# Design review: a minibinder against a bleomycin resistance protein

The target is a bleomycin resistance protein from Bacteroidota, and the sequence used may cover just one domain of it. Its binding site consists mostly of β-strand residues, several of them aromatic, along with a short charged loop.

Target sequence: MAENKENFSHSATILSVSNMEESLSFYSDKLGFNINFTWREPIEYAVLKRGDVNVHLSLQDPEVTNNGLHTNLYVFVYDVDGLYQDFVNKGVNRISKPETHDYGMRDFDVRDPDGHVLCFGRGTE

Starting binder, 72 residues: GPRLLRLTIRPADPDEPDEVIEVEADVRSFIRSFAPPLFEDKLLEAIDGDGKVSEPASINGVKVTVTLEVLN

In silico complex, binder last:
Amino acid sequence: MAENKENFSHSATILSVSNMEESLSFYSDKLGFNINFTWREPIEYAVLKRGDVNVHLSLQDPEVTNNGLHTNLYVFVYDVDGLYQDFVNKGVNRISKPETHDYGMRDFDVRDPDGHVLCFGRGTE
Amino acid sequence: GPRLLRLTIRPADPDEPDEVIEVEADVRSFIRSFAPPLFEDKLLEAIDGDGKVSEPASINGVKVTVTLEVLN
């Protein structure tokens, strides 16, 4: 194997979810993620992937107060408008229309069942 | 220090063979390499108590039981 000096490999975002089955259905059936791994029964942790984007779902401990916090995740995609239409067709309801911003990005936002925000975008250059 | 560890992945389908990995490694480091990040302390706690932990799981839609054992 060729020498590789980069020590960072890849990353994953861990999202705290209140209803694992609902979130798995949302991310898999509507956002098109593959469910690569689940842990325990009933499921307490899940590893999801679409392309190079890694999302993990962690079931909330009922003793832990969320205080209304949510995660924001920016996802770079190749086809913003096509993805938007696909999500709309699959019944994603909490979704903004794609906008092109002065800072050179075109993107739209999606909220998941727990209020986490995923922004899907691409540079206009 | 390093311990002798066995990781067994047993499919729910009895016709499918187990996958077994035996390795000498630091227990915490090994757990970090395969387990969900937020479960590290829980798995360490079970290992410290019984020397063994088993959990149901699925891998690419295939139901399995994952067992980690300290052999020494």
């Amino acid at each position: 194997m060729a020498e590789n000096k980069e020590n960072f490999s890849h990353s994953a975002t861990i999202l705290s979810v209140s209803n694992m089955e609902e979130s798995l259905s949302f991310y898999s059936d509507k956002l098109g993620f593959n469910i690569n791994f689940t842990w325990r029964e009933p499921i307490e942790y899940a590893v999801l992937k679409r392309g190079d984007v890694n999302v993990h779902l962690s079931l909330q401990d009922p003793e832990v107060t969320n205080n209304g916090l949510h995660t924001n995740l920016y996802v770079f995609v190749y086809d913003v408008d096509g993805l938007y239409q696909d999500f709309v067709n699959k019944g994603v309801n909490r979704i903004s229309k794609p906008e092109t911003h002065d800072y050179g990005m075109r993107d739209f936002d999606v909220r998941d069942p727990d209020g986490h925000v995923l922004c899907f975008g691409r540079g206009t250059e | 220090g390093p311990r002798l560890l066995r990781l067994t992945i047993r499919p729910a389908d009895p016709d499918e063979p187990d996958e077994v990995i035996e390795v000498e490694a630091d227990v915490r480091s090994f757990i970090r390499s395969f387990a969900p990040p937020l479960f590290e302390d829980k798995l360490l706690e079970a290992i410290d108590g019984d020397g063994k932990v088993s959990e149901p799981a699925s891998i690419n839609g295939v139901k399995v039981t994952v067992t980690l054992e300290v052999l020494n």

All structures and binding effects described here were computed, and none has been tested by experiment. Each variant was made from the working design, the best so far, and compared with it.

## The contacts around target Trp39 and Arg40

The first variant was P36L/F39Y/I59E. Binder Pro36, in a loop, had rested on target Phe37, Trp39 and Tyr45. Binder Phe39, in the second helix, had met target Trp39, Arg40, Glu44 and Tyr45, and binder Ile59, in the third strand, had touched target Phe37. The combination was predicted to destabilize the complex, and no reliable pose emerged. Putting a charge against an aromatic ring may have been costly, though the mutations could not be judged separately.

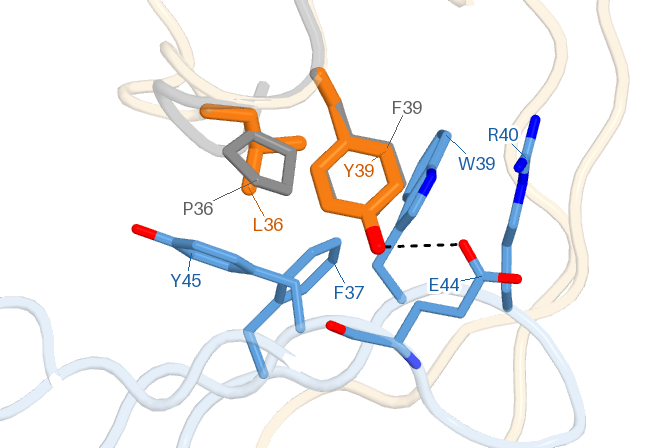
F39Y and P36L near target Phe37, Trp39, Arg40, Glu44 and Tyr45, with old side chains gray, new ones orange and target residues blue. Throughout, dashed lines are the polar contacts of just the one model drawn; only those that persist from model to model count as bonds in the text.

L43Y replaced a leucine in the binder's second helix that lay against target Trp39. It scored below the working design, with an uncertain placement. Tyrosine's larger, stiffer side chain and polar tip may have fitted poorly beside the indole ring.

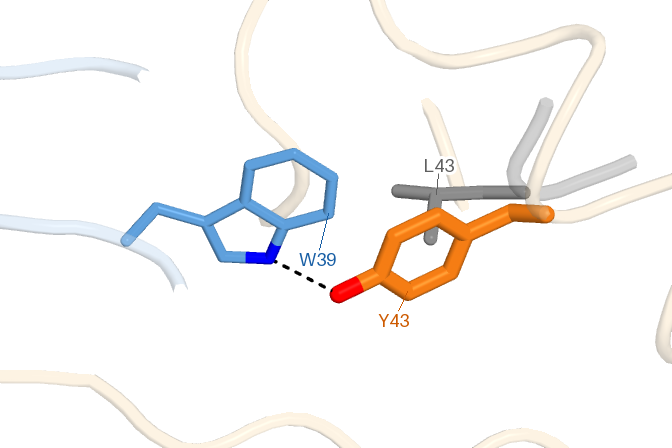
L43Y beside target Trp39.

E55K reversed a charge on the binder's third strand, where Glu55 had leaned on target Trp39 and formed a salt bridge with target Arg40. Predicted binding was greatly diminished. Although the new contacts could not be established, lysine probably exchanged attraction to the arginine for repulsion.

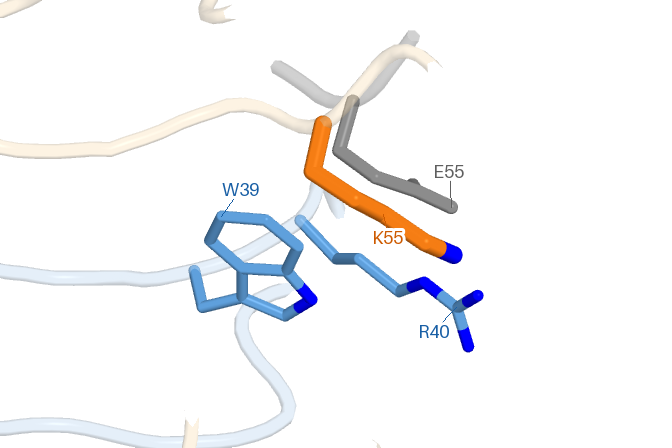
E55K overlaid on the working design's pose, with target Trp39 and Arg40.

L43K returned to the binder leucine that touched target Trp39. This variant was far inferior by the score and had no dependable binding mode. Together with L43Y, it suggested that the position preferred a purely nonpolar side chain. The added positive charge near target Arg40 may have been a further penalty.

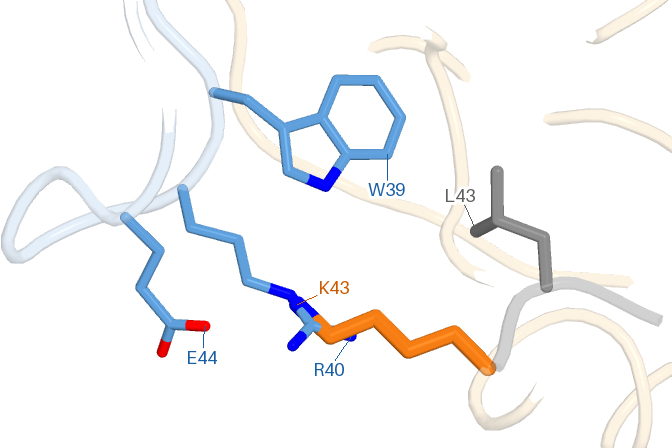
L43K overlaid on the working design's pose, with target Trp39, Arg40 and Glu44.

## The paired strand and the adjoining aromatic patch

E55Q/A57V/V66W neutralized binder Glu55, the partner of target Arg40, and enlarged two other residues. Binder Ala57 had sat against target Phe37 and Trp39, and binder Val66, on the fourth strand, against Trp39. The model predicted impaired binding and left the pose in doubt. Either the loss of charge or crowding around the tryptophan could have been responsible.

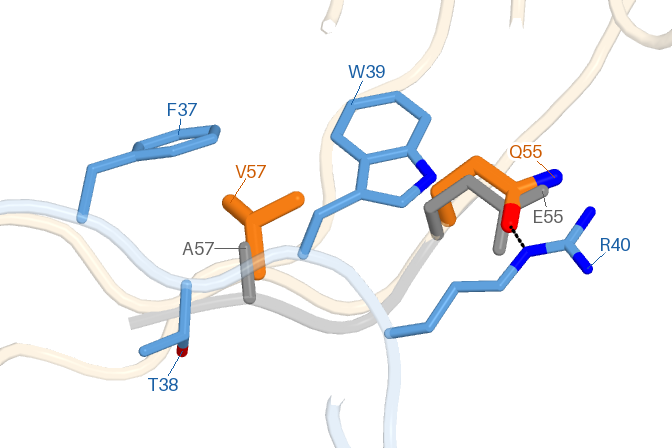
A57V and E55Q near target Phe37, Thr38, Trp39 and Arg40.

In P37S/F39L/G61Y, the binder gave up Pro37, which had contacted target Ile14 and Tyr45, and Phe39, which had reached target Trp39, Arg40, Glu44 and Tyr45. Its loop residue Gly61 had only grazed target Ile35. The variant scored far below the working design and could not be placed with confidence. Reduced nonpolar coverage was one plausible cause, and altered loop shapes after removing a proline and a glycine were another.

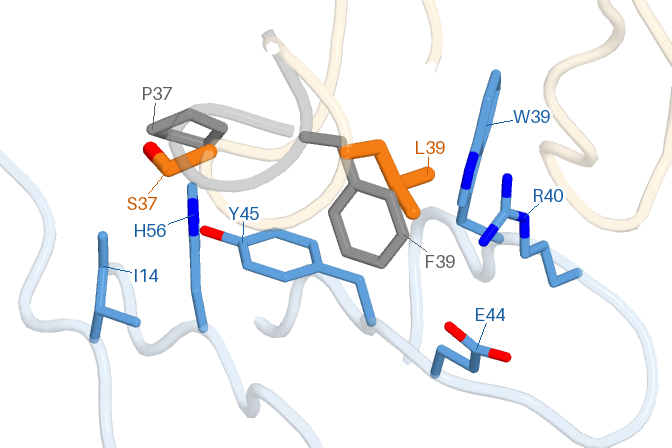
F39L and P37S overlaid on the working design's pose, with target Ile14, Trp39, Arg40, Glu44 and Tyr45.

S58Y changed the middle of the binder's third strand, where Ser58 had hydrogen-bonded to target Thr38 through both backbone and side chain. A large destabilization of the complex was predicted, with no clear pose. Tyrosine probably could not reproduce serine's short-range hydrogen bond, and its bulk may have disturbed the pairing of the strands.

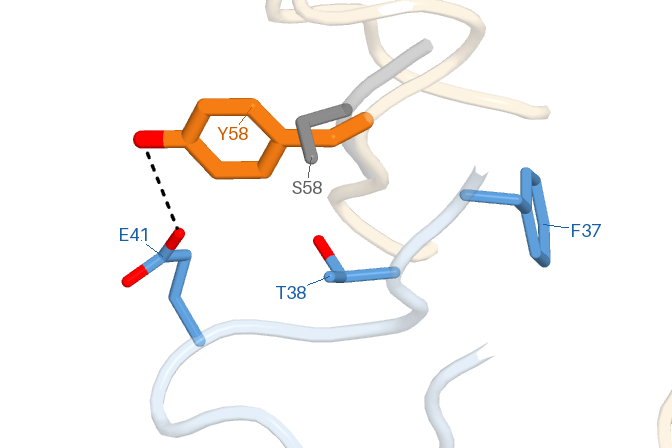
S58Y near target Phe37, Thr38 and Glu41.

A57Q lengthened the neighboring binder alanine, whose methyl group had nestled against target Phe37 and Trp39. By the score it was much inferior, and its contacts were unresolved. The space by those rings was likely too tight or too nonpolar for glutamine.

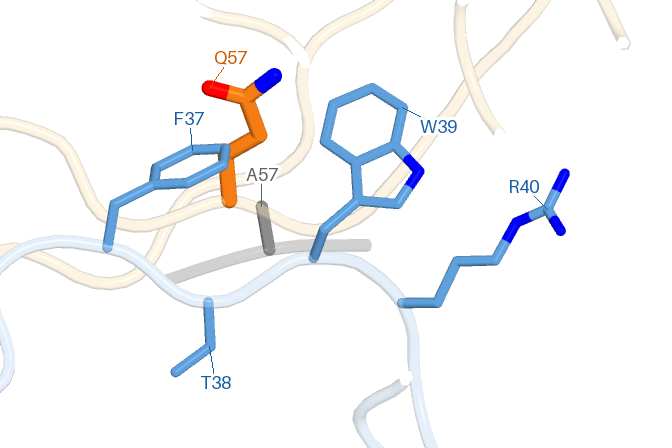
A57Q overlaid on the working design's pose, with target Phe37, Thr38, Trp39 and Arg40.

## The second helix and the target's charged loop

P36I/K42N/E55D altered binder Pro36, which lay on target Phe37, Trp39 and Tyr45, and two binder residues near target Arg40: the like-charged Lys42 and the salt-bridged Glu55. Predicted binding was essentially unchanged, so the starting binder remained the working design. Asp55 kept the salt bridge, Asn42 only brushed the arginine, and Ile36 held target Phe37 and Tyr45 but not Trp39. Binder Pro37, Phe39 and Val66 also lost contact with target Tyr45, Arg40 and Trp39, respectively. Relief from repulsion may have been offset by poorer packing.

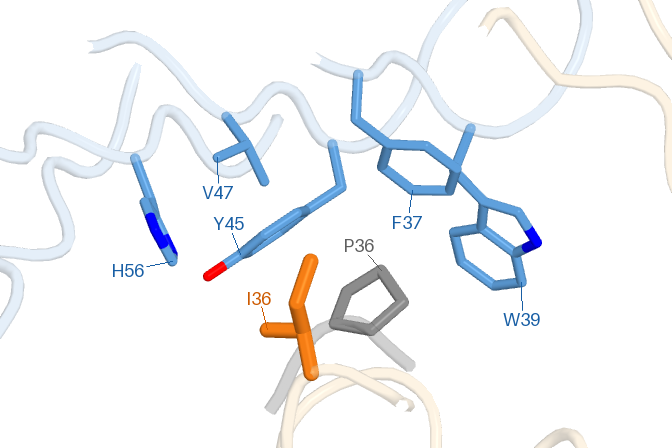
P36I near target Phe37, Trp39 and Tyr45.

F39A/L43F/E55L replaced three binder residues that had all touched target Trp39. Phe39 had also covered target Arg40, Glu44 and Tyr45, while Glu55 had paired with Arg40. These mutations were predicted to impair binding severely, and no trustworthy pose was found. A new ring at position 43 apparently could not make up for losing the original ring and the acid, and may itself have fitted badly.

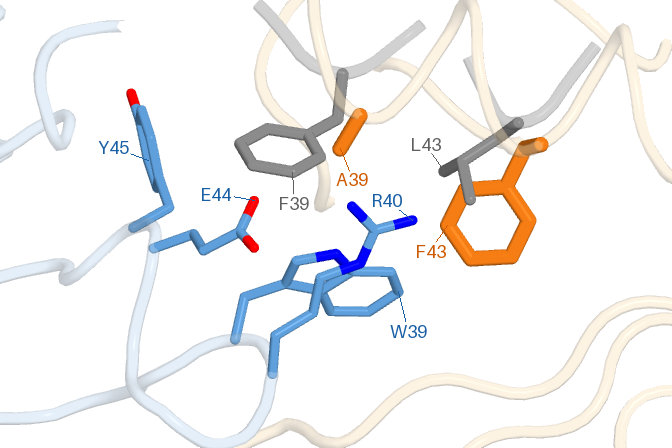
F39A and L43F overlaid on the working design's pose, with target Trp39, Arg40, Glu44 and Tyr45.

K42E reversed the charge of the binder's helical Lys42, which had stood close to target Arg40. It was predicted to boost binding greatly and became the working design. Glu42 formed a salt bridge with the arginine, joining binder Glu55, although binder Val66 loosened its contact with target Trp39. The gain from this lone mutation most likely came from turning repulsion into attraction.

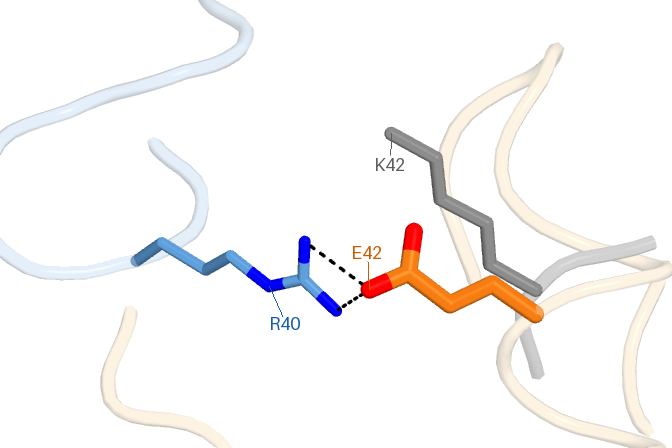
K42E beside target Arg40.

E55I/S58E/I59H was built on that design and changed its third strand. Binder Glu55 had engaged target Trp39 and Arg40, binder Ser58 had hydrogen-bonded to target Thr38, and binder Ile59 had rested on target Phe37. The result scored far lower, without a settled pose. Removing a salt bridge, a small hydroxyl and a nonpolar contact together left several possible causes.

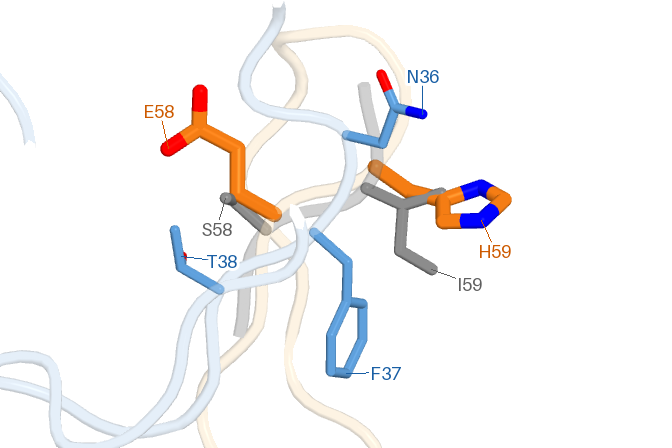
S58E and I59H overlaid on the working design's pose, with target Asn36, Phe37 and Thr38.

P36Y/F39N/E55I removed binder Pro36 and Phe39 from the aromatic patch around target Trp39 and Tyr45, and took away binder Glu55's bridge to target Arg40. The complex was predicted to be strongly destabilized, and its arrangement was unclear. Binder Glu42 was evidently not enough to withstand these changes, which included a small polar residue in place of a well-packed ring.

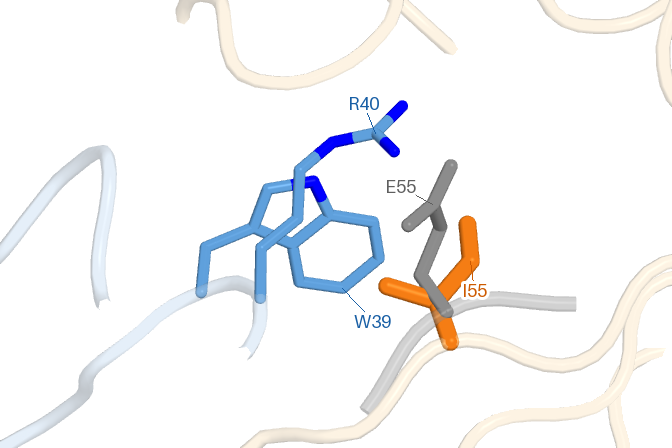
E55I beside target Trp39 and Arg40.

## The rim and outlying positions

L38Y/N60D/V66I changed the edges of the interface. Binder Leu38, in a loop, had made only glancing contact with target Tyr45 and Ser58, as had binder Val66 with target Trp39. Binder Asn60 had shared a backbone hydrogen bond with target Asn36. The variant scored above the working design and replaced it. Tyr38 settled against target Ile14 and Tyr45, Asp60 preserved the backbone bond, and Ile66 just skimmed target Phe37 and Trp39. Binder Phe34 and Ala35 also came into contact with target Trp39. Broader coverage of the nonpolar surface probably helped, but no mutation was tested alone.

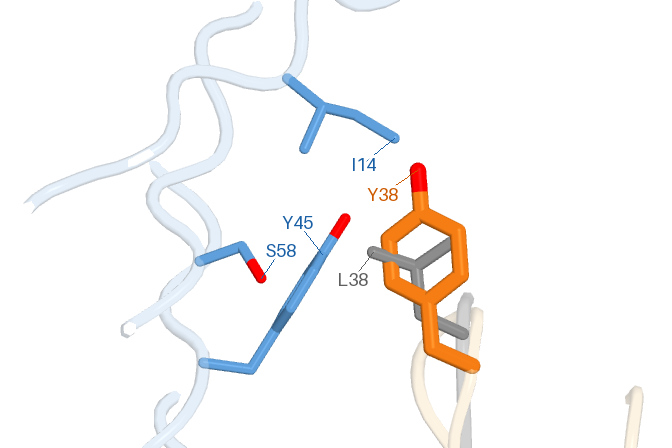
L38Y near target Ile14, Tyr45 and Ser58.

I47V shortened an isoleucine in the binder's second helix that had no consistent contact with the target. Predicted binding stayed about level, and the mutation was not kept. Valine was likewise out of contact, which probably explained the lack of effect.

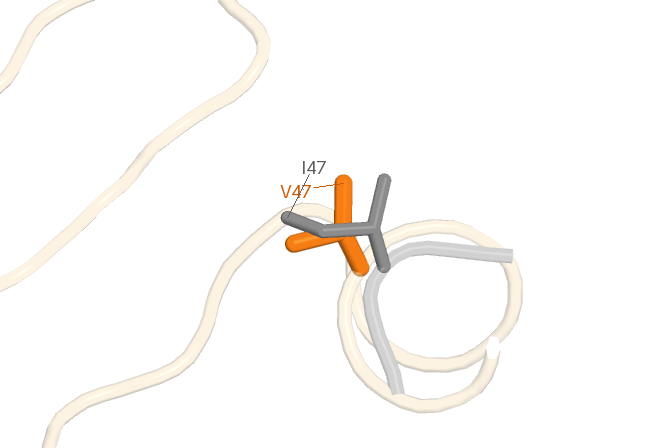
I47V, with no target residue near enough to be drawn.

A12V/E45A/K52R changed binder residues in a loop, the second helix and the third strand, none of which had regularly touched the target. The variant scored on a par with the working design and was not adopted. The replacements made no lasting contacts either, consistent with these positions lying outside the interface.

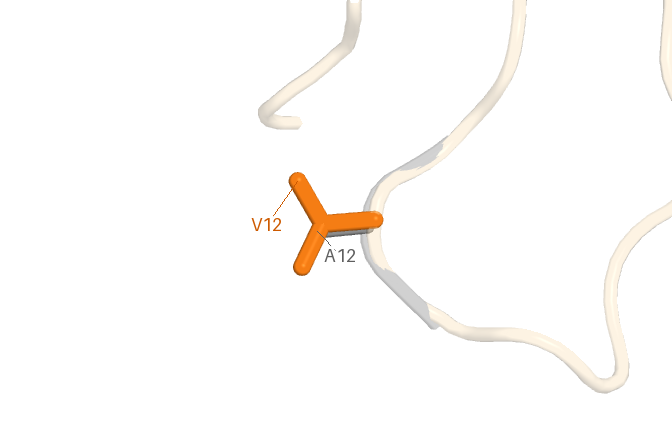
A12V, with no target residue near enough to be drawn.

## The resulting design and what the target favors

The best design overall carried L38Y/K42E/N60D/V66I. It scored far above the starting binder, and its interface was modeled with confidence.

Final binder: GPRLLRLTIRPADPDEPDEVIEVEADVRSFIRSFAPPYFEDELLEAIDGDGKVSEPASIDGVKVTITLEVLN

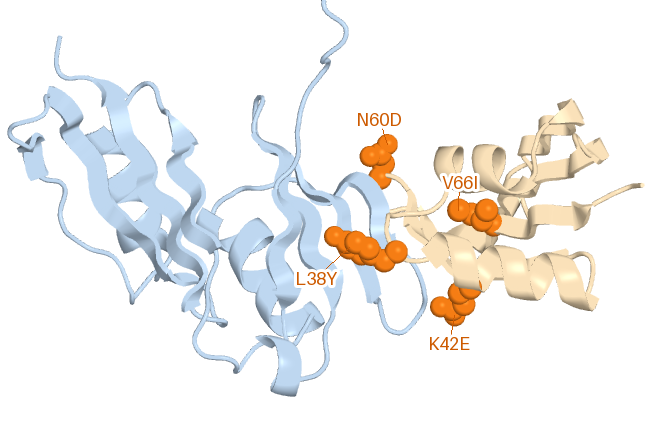
The whole final complex, with the target pale blue, the binder pale orange and side chains that differ from the start shown as orange spheres.

The predictions favor acidic side chains around target Arg40. Glutamate at binder positions 42 and 55 has the clearest support, and aspartate also maintained the modeled bridge from 55. Lysine is best avoided at both.

They also favor a binder strand paired with the target's, with backbone hydrogen bonds from binder Pro56, Ser58 and Asp60 to target Arg40, Thr38 and Asn36. Small side chains appear to suit this stretch: alanine at 57 against the aromatic rings, and serine at 58 beside the threonine. Glutamine at 57 and tyrosine at 58 each carried a large predicted cost.

Finally, the models favor close nonpolar packing over target Trp39, Phe37, Tyr45 and Ile14. Binder Leu43 should stay on the tryptophan, where tyrosine and lysine both scored lower. Binder Pro36, Pro37, Tyr38, Phe39 and Ile59 fill out this surface, though they were only ever changed in combinations, so their individual importance is less certain.